# Side-chain edits to a minibinder against a halobacterial deaminase

The binder covers a surface made mostly of β-strands on the 2-iminobutanoate/2-iminopropanoate deaminase of Halobacteria. Binder strands pair with a target strand near the N-terminus and with another bearing two phenylalanines, while side chains reach a neighboring target helix.

Target sequence: MTGRDTPTDRETEISVDGTLSEESRRQRDGGDNIGAFGMRTGESDLVFFQGILPEINGDVKGSAPIDEQIEMCLDRLELMLENCNASLDSVMKVEIQLADTDRAEAVDRAYESRFDDVAFPPRTVVGVCSLPGGADVQLDVIAAEE

Starting binder, 90 residues: GITILDKNVIIRPEEVDGQPALRMHASVPEEEQELLLKAIEKIDVLVVYNTFKSLGIEEVSVRLTYDEKTDILVLRFRDNDGKPRKIVFR

The two are predicted to dock like this:
Amino acid sequence: MTGRDTPTDRETEISVDGTLSEESRRQRDGGDNIGAFGMRTGESDLVFFQGILPEINGDVKGSAPIDEQIEMCLDRLELMLENCNASLDSVMKVEIQLADTDRAEAVDRAYESRFDDVAFPPRTVVGVCSLPGGADVQLDVIAAEE
Amino acid sequence: GITILDKNVIIRPEEVDGQPALRMHASVPEEEQELLLKAIEKIDVLVVYNTFKSLGIEEVSVRLTYDEKTDILVLRFRDNDGKPRKIVFR
Repeated sequence: MTGRDTPTDRETEISVDGTLSEESRRQRDGGDNIGAFGMRTGESDLVFFQGILPEINGDVKGSAPIDEQIEMCLDRLELMLENCNASLDSVMKVEIQLADTDRAEAVDRAYESRFDDVAFPPRTVVGVCSLPGGADVQLDVIAAEE
Repeated sequence: GITILDKNVIIRPEEVDGQPALRMHASVPEEEQELLLKAIEKIDVLVVYNTFKSLGIEEVSVRLTYDEKTDILVLRFRDNDGKPRKIVFR
């Protein structure tokens, strides 16, 4: 089945260096570990989204108040989840990236309100130097297909 | 405790509402779940998505190895021509 390798070829390598995050220093805020192990072993696919920005019709709304930006991100997240047979209930992890970590409380409130009826997934809040389009917030999400 | 993850997974690049995404199928025993989540956090979705699209890969078996001590993730797979490829996240 798998014994027919031709090992004389060198593997083609793409290296990704994660040192950019050191300047912003990833900080794990305390969050409930709700849903961290809700993933069904061997029964669901995982779907990964990165770079969910506060966009409307492809335009990043970085000048909007942060409360509106996070709601745009969460609205997009819900739509993306629907389109891949998932829901907020099946989110396994969220990374919230902030251009200014002093604004985490406003983002936490919107996040907790949106997940009020479901198990809260684990979340990490990370400070970054800047975000595309001048956004104040961006989400990276891992979800399980239902 | 387990500090090294070595799993064979299936990955598909997908586009959801104009957003690049990855779908991964993996079997994960309970004791490996936290380590898998740490490994997945190393994945740059755009790097993997763009690599697979440029190689014409719609679905591929990937050997995922993650060493918690070094925080290095390696994805190994064969492209459609059978050529070995790897992506390393350090």

Every structure and every effect on binding described here comes from computation, not from experiment. Each design is compared with its parent, the best design up to that point.

## D17→E

Binder D17 sits in a loop and only grazes L79, M80 and N83 of the target helix. The prediction for D17→E is enhanced binding, and this design becomes the parent. Glutamate packs against all three residues and hydrogen-bonds to N83, probably because its extra methylene supplies the reach.

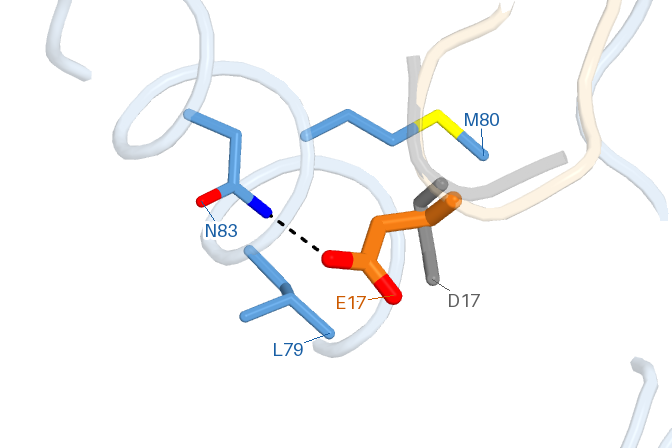
D17→E beside target L79, M80 and N83, with the old side chain gray, the new one orange and target residues blue. Only one of the repeated predictions is pictured each time, with dashes for its possible hydrogen bonds; only those that persist from model to model count as bonds in the text.

## L22→I

L22, in the binder's second strand, pairs its backbone with target F48 and rests against that residue. In silico, L22→I should leave affinity about the same, so the parent stays. Isoleucine keeps both interactions, suggesting that either aliphatic shape fits.

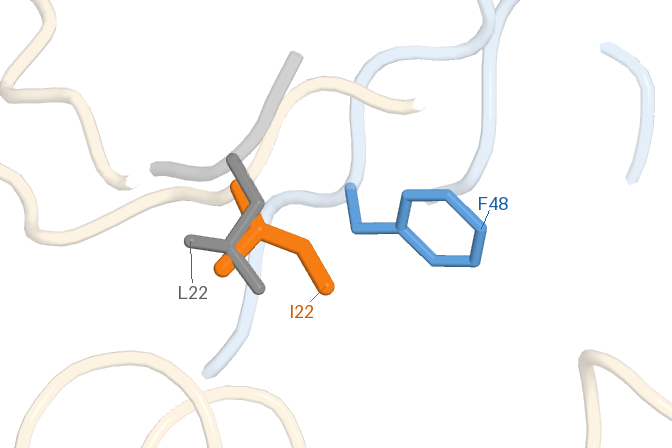
L22→I beside target F48.

## E41→T

E41, in the binder's first helix, lies against target K93 and forms a salt bridge with it. In the modelled complex, E41→T is an affinity-enhancing change and is carried forward. Threonine still touches K93 without the charge pair, while binder M24 gains contact with target L46, and binder Q33 with target F37 and G38. The benefit may come from this wider resettling.

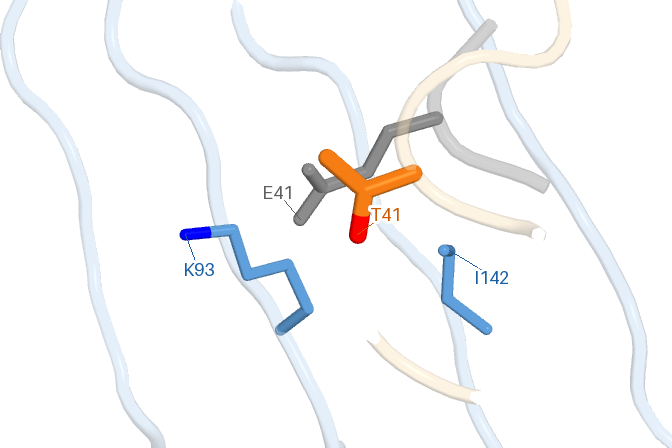
E41→T with target K93 and I142.

## L22→K

This edit puts a charge where binder L22 meets target F48. The computed verdict is sharply reduced binding, and leucine is retained. No reliable complex emerges. Since isoleucine is tolerated, the likely cost is burying an amine at a nonpolar contact.

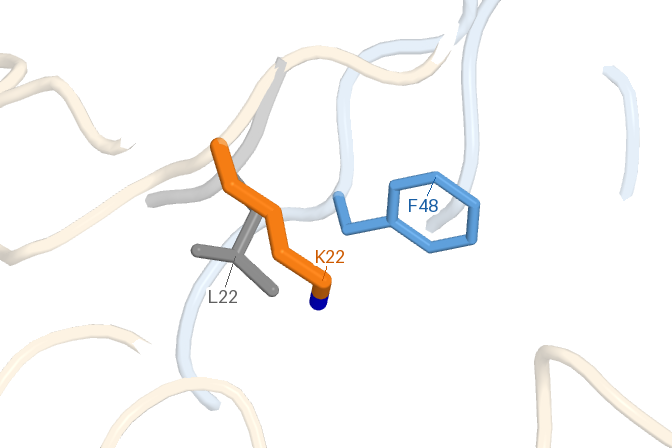
L22→K beside target F48.

## M24→W

Binder M24, also in the second strand, pairs with the backbone of target L46 and nestles against L46 and F48. In silico, M24→W should lower affinity greatly, and it is set aside. The variant cannot be placed with confidence, perhaps because a rigid indole is too large for a space that suits flexible methionine.

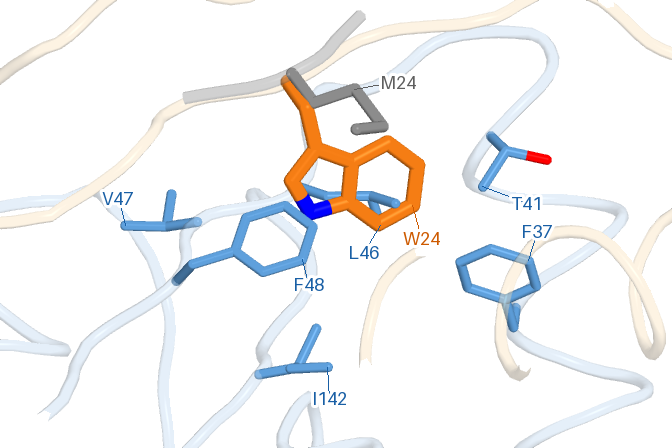
M24→W laid onto the parent's pose, near target F37, L46, F48 and I142.

## V16→Y

V16, in the binder's first strand, contacts target F49, M80 and C84. For the modelled complex, V16→Y is an affinity-reducing change and is not kept. Tyrosine retains F49 and C84 and reaches target V47 and N83, but loses M80. The ring appears to fit this hydrophobic patch less well than compact valine.

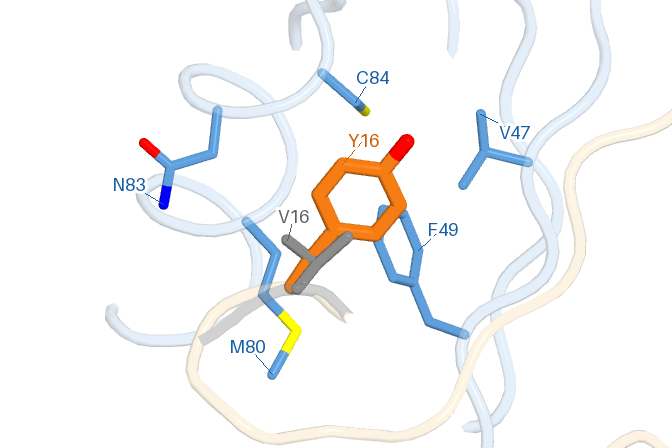
V16→Y among target V47, F49, M80, N83 and C84.

## R23→L

Binder R23, in the second strand, forms salt bridges with target D45 and E145. R23→L is predicted to reduce binding severely, so arginine stays. Leucine only brushes these acids, and a new backbone hydrogen bond between binder A26 and target S44 apparently cannot replace the lost charge pairing.

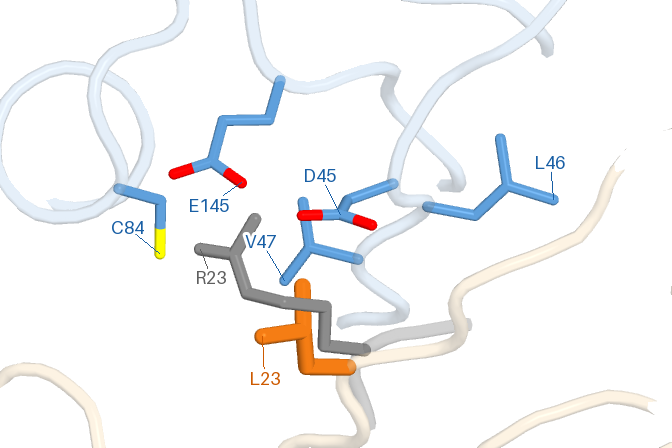
R23→L with target D45, L46, V47 and E145.

## P84→E

P84, in the binder's fifth strand, lies against target D9 and E11 and shares a backbone hydrogen bond with target T12. By computation, P84→E should hardly alter affinity, and the parent stands. Glutamate makes little contact, but binder K83 gains a hydrogen bond to T12, which may compensate.

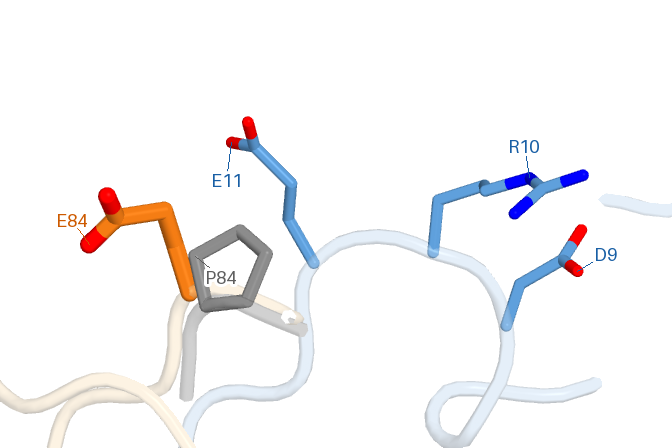
P84→E near target D9, R10 and E11.

## A21→S/S27→L/Q33→H

In the binder's second strand, A21 rests on target F49, and S27 skims target T41 and G42. Binder Q33, in the first helix, touches target F37 and G38 and hydrogen-bonds to the G38 backbone. Together the edits are modelled as a strongly affinity-reducing change, and none is kept. No dependable pose results. A hydroxyl against F49 could be costly, but the three effects cannot be separated.

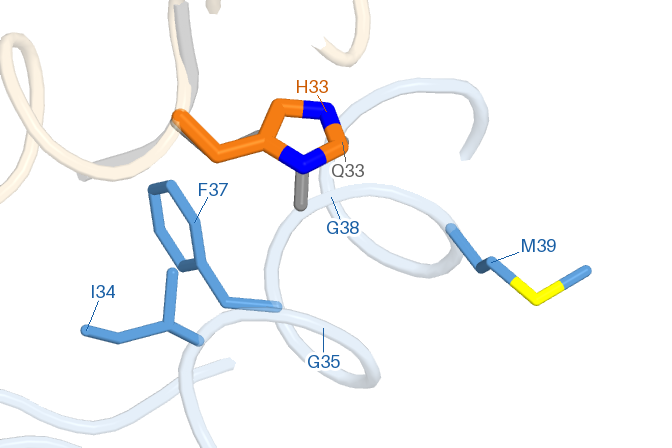
Q33→H laid onto the parent's pose, near target F37, G38 and M39.

## V45→H

V45, in the binder's second helix, packs against target F48 and Q50, with a backbone hydrogen bond to Q50. The prediction for V45→H is much weaker binding, so valine remains. The bound arrangement becomes uncertain, plausibly because the larger, polar ring crowds a site suited to valine.

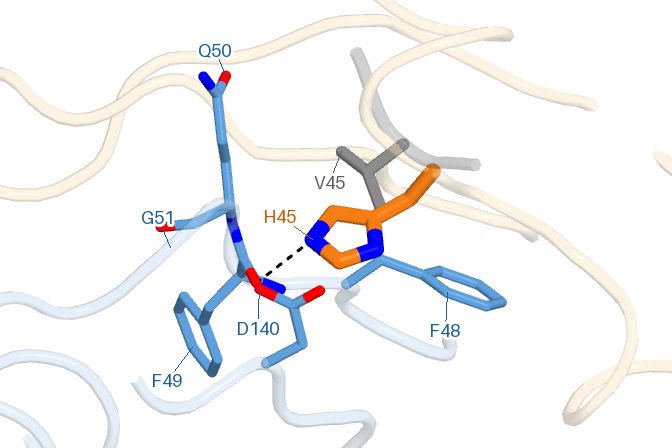
V45→H with target F48, Q50 and D140.

## A21→R/S27→Q/I87→E

Binder A21 contacts target F49, and binder S27 lies at the margin of target T41 and G42. I87, in the binder's fifth strand, leans on target I14. In silico, the combination should lower affinity steeply, and it is dropped. It yields no convincing complex. Two hydrophobic contacts receive charges at once, a likely penalty, although no single edit can be blamed.

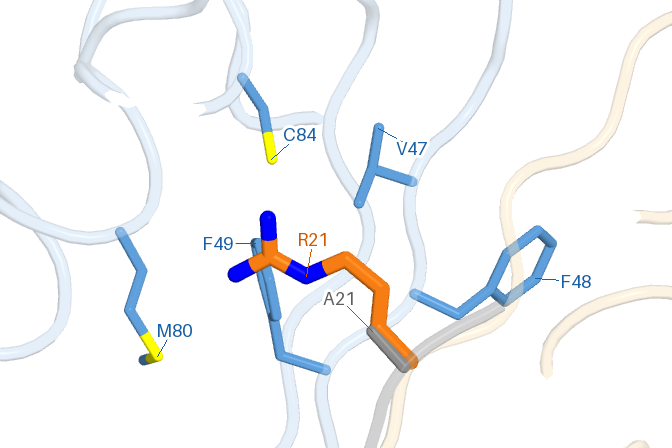
A21→R laid onto the parent's pose, near target V47, F49, M80 and C84.

## R23→Y

Here an aromatic ring replaces binder R23, the partner of target D45 and E145. In the model, R23→Y is a heavily affinity-reducing change, and the parent is unchanged. No trustworthy pose is found. Tyrosine and leucine differ in shape but both lack a positive charge, which points to charge as the important property.

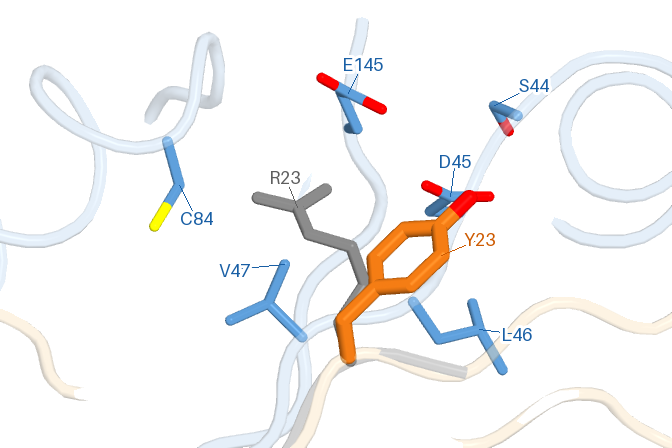
R23→Y laid onto the parent's pose, near target D45, V47 and E145.

## Q19→S

Binder Q19, in the second strand, touches target M80 and hydrogen-bonds to target R76 and the backbone of Q50 and G51. Q19→S is predicted to do little to binding and is not adopted. Serine falls short of these partners, while binder S27 gains contact with target E43, and binder V28 pairs with target G42. These gains may offset the loss, or glutamine's bonds may merely repay the cost of shedding water.

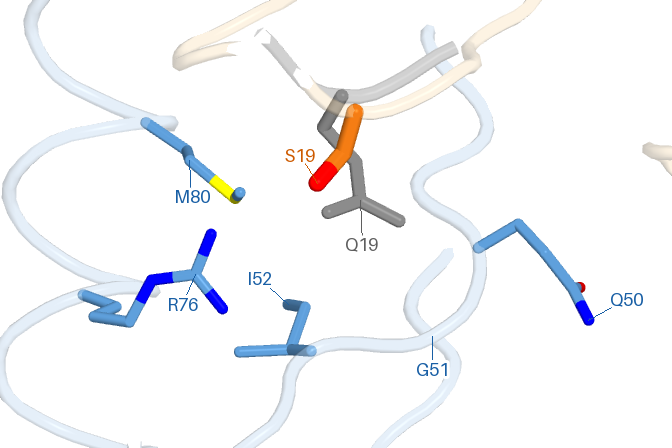
Q19→S with target Q50, G51, R76 and M80.

## E14→I/L37→M/F89→H

Binder E14, in the first strand, has no lasting target contact. Binder L37, in the first helix, touches target I34, and binder F89, in the fifth strand, touches target V16. In silico, these edits together should raise affinity, and the design becomes the parent.

The new methionine packs against target M92 and K93, the histidine keeps contact with target V16, and the isoleucine just reaches target V47. Binder R23 loses its salt bridge to target D45, and binder Q33 its hold on target G38. Methionine's packing may contribute to the gain, but no design isolates it.

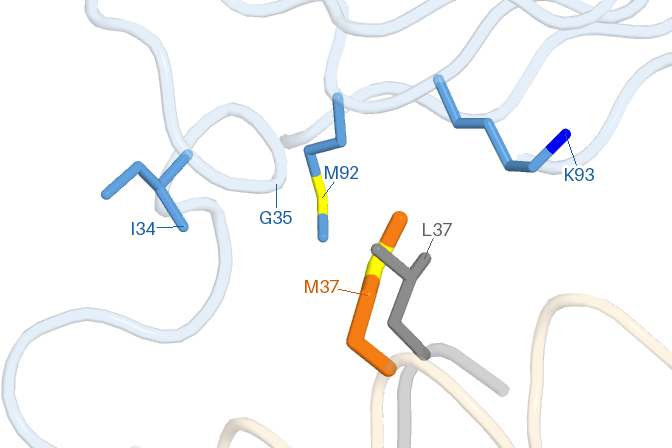
L37→M with target I34, G35, M92 and K93.

## V16→R

Arginine replaces binder V16 in the patch formed by target F49, M80 and C84. This is computed to be a strongly affinity-reducing change, and valine is kept. The binder has no well-defined placement. Bulk is probably unwelcome, as with tyrosine, and burying a charge would add to the cost.

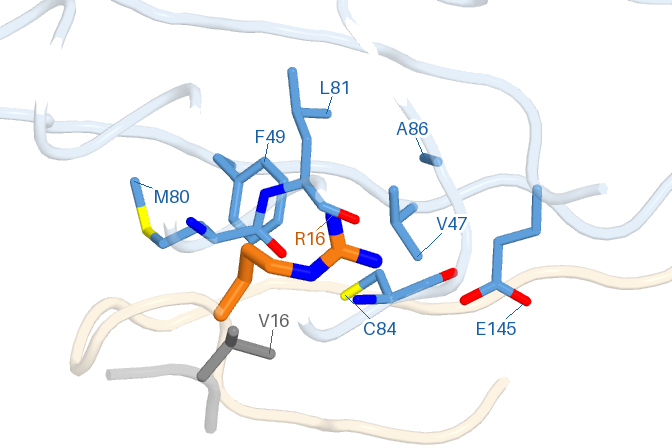
V16→R laid onto the parent's pose, near target V47, F49, M80 and C84.

## K83→R

Binder K83, in the fifth strand, makes only glancing contact with target D9. The prediction for K83→R is essentially unchanged binding, so lysine stays. Arginine finds no stable partner, consistent with a peripheral position.

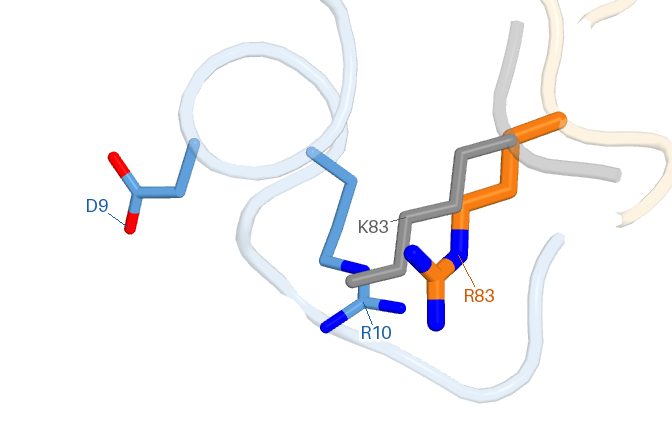
K83→R near target D9 and R10.

## I87→V

This edit trims one carbon from binder I87, which rests on target I14. In silico, I87→V should not appreciably alter affinity, and it is not carried forward. Valine preserves the contact, so the extra carbon seems dispensable.

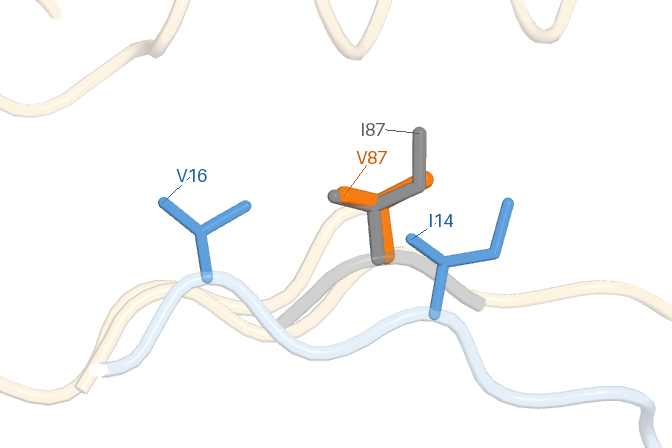
I87→V beside target I14 and V16.

## E14→I/D17→E/L37→M/E41→T/F89→H

The best design overall carries these five edits and is predicted to bind far better than the starting binder, with a confidently modelled interface.

Final sequence: GITILDKNVIIRPIEVEGQPALRMHASVPEEEQELLMKAITKIDVLVVYNTFKSLGIEEVSVRLTYDEKTDILVLRFRDNDGKPRKIVHR

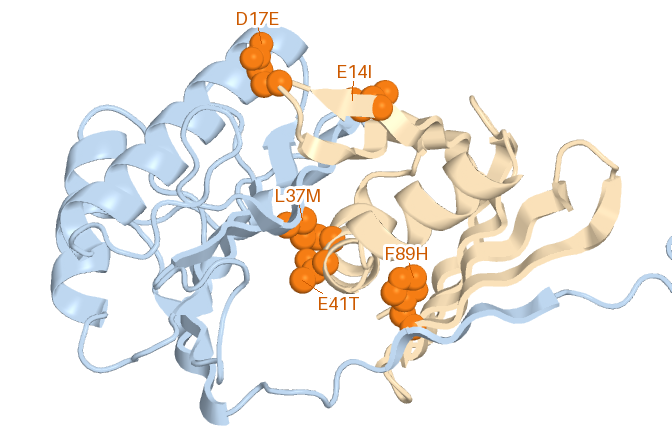
The final complex, with the target pale blue, the binder pale orange and side chains that differ from the start as orange spheres.

## What the target wants from a binder

The predictions favor a binder built on two strand pairings: its second strand along target L46 and F48, and its fifth along target T12 to G18. Around these they favor modest nonpolar side chains, with valine at binder positions 16 and 45, leucine or isoleucine at 22, methionine at 24, and isoleucine or valine at 87. Binder A21 probably belongs in this group, though it is never edited alone.

Among the binder's polar positions, the predictions favor arginine at 23 facing target E145, glutamate at 17 reaching target N83, and threonine over glutamate at 41. Binder I14, M37 and H89 are supported only as a set, while positions 19, 83 and 84 tolerate the replacements tried. The edits to avoid, by these predictions, are those that remove the positive charge at 23 or push large rings or charges into the close packing around target F48, F49 and M80.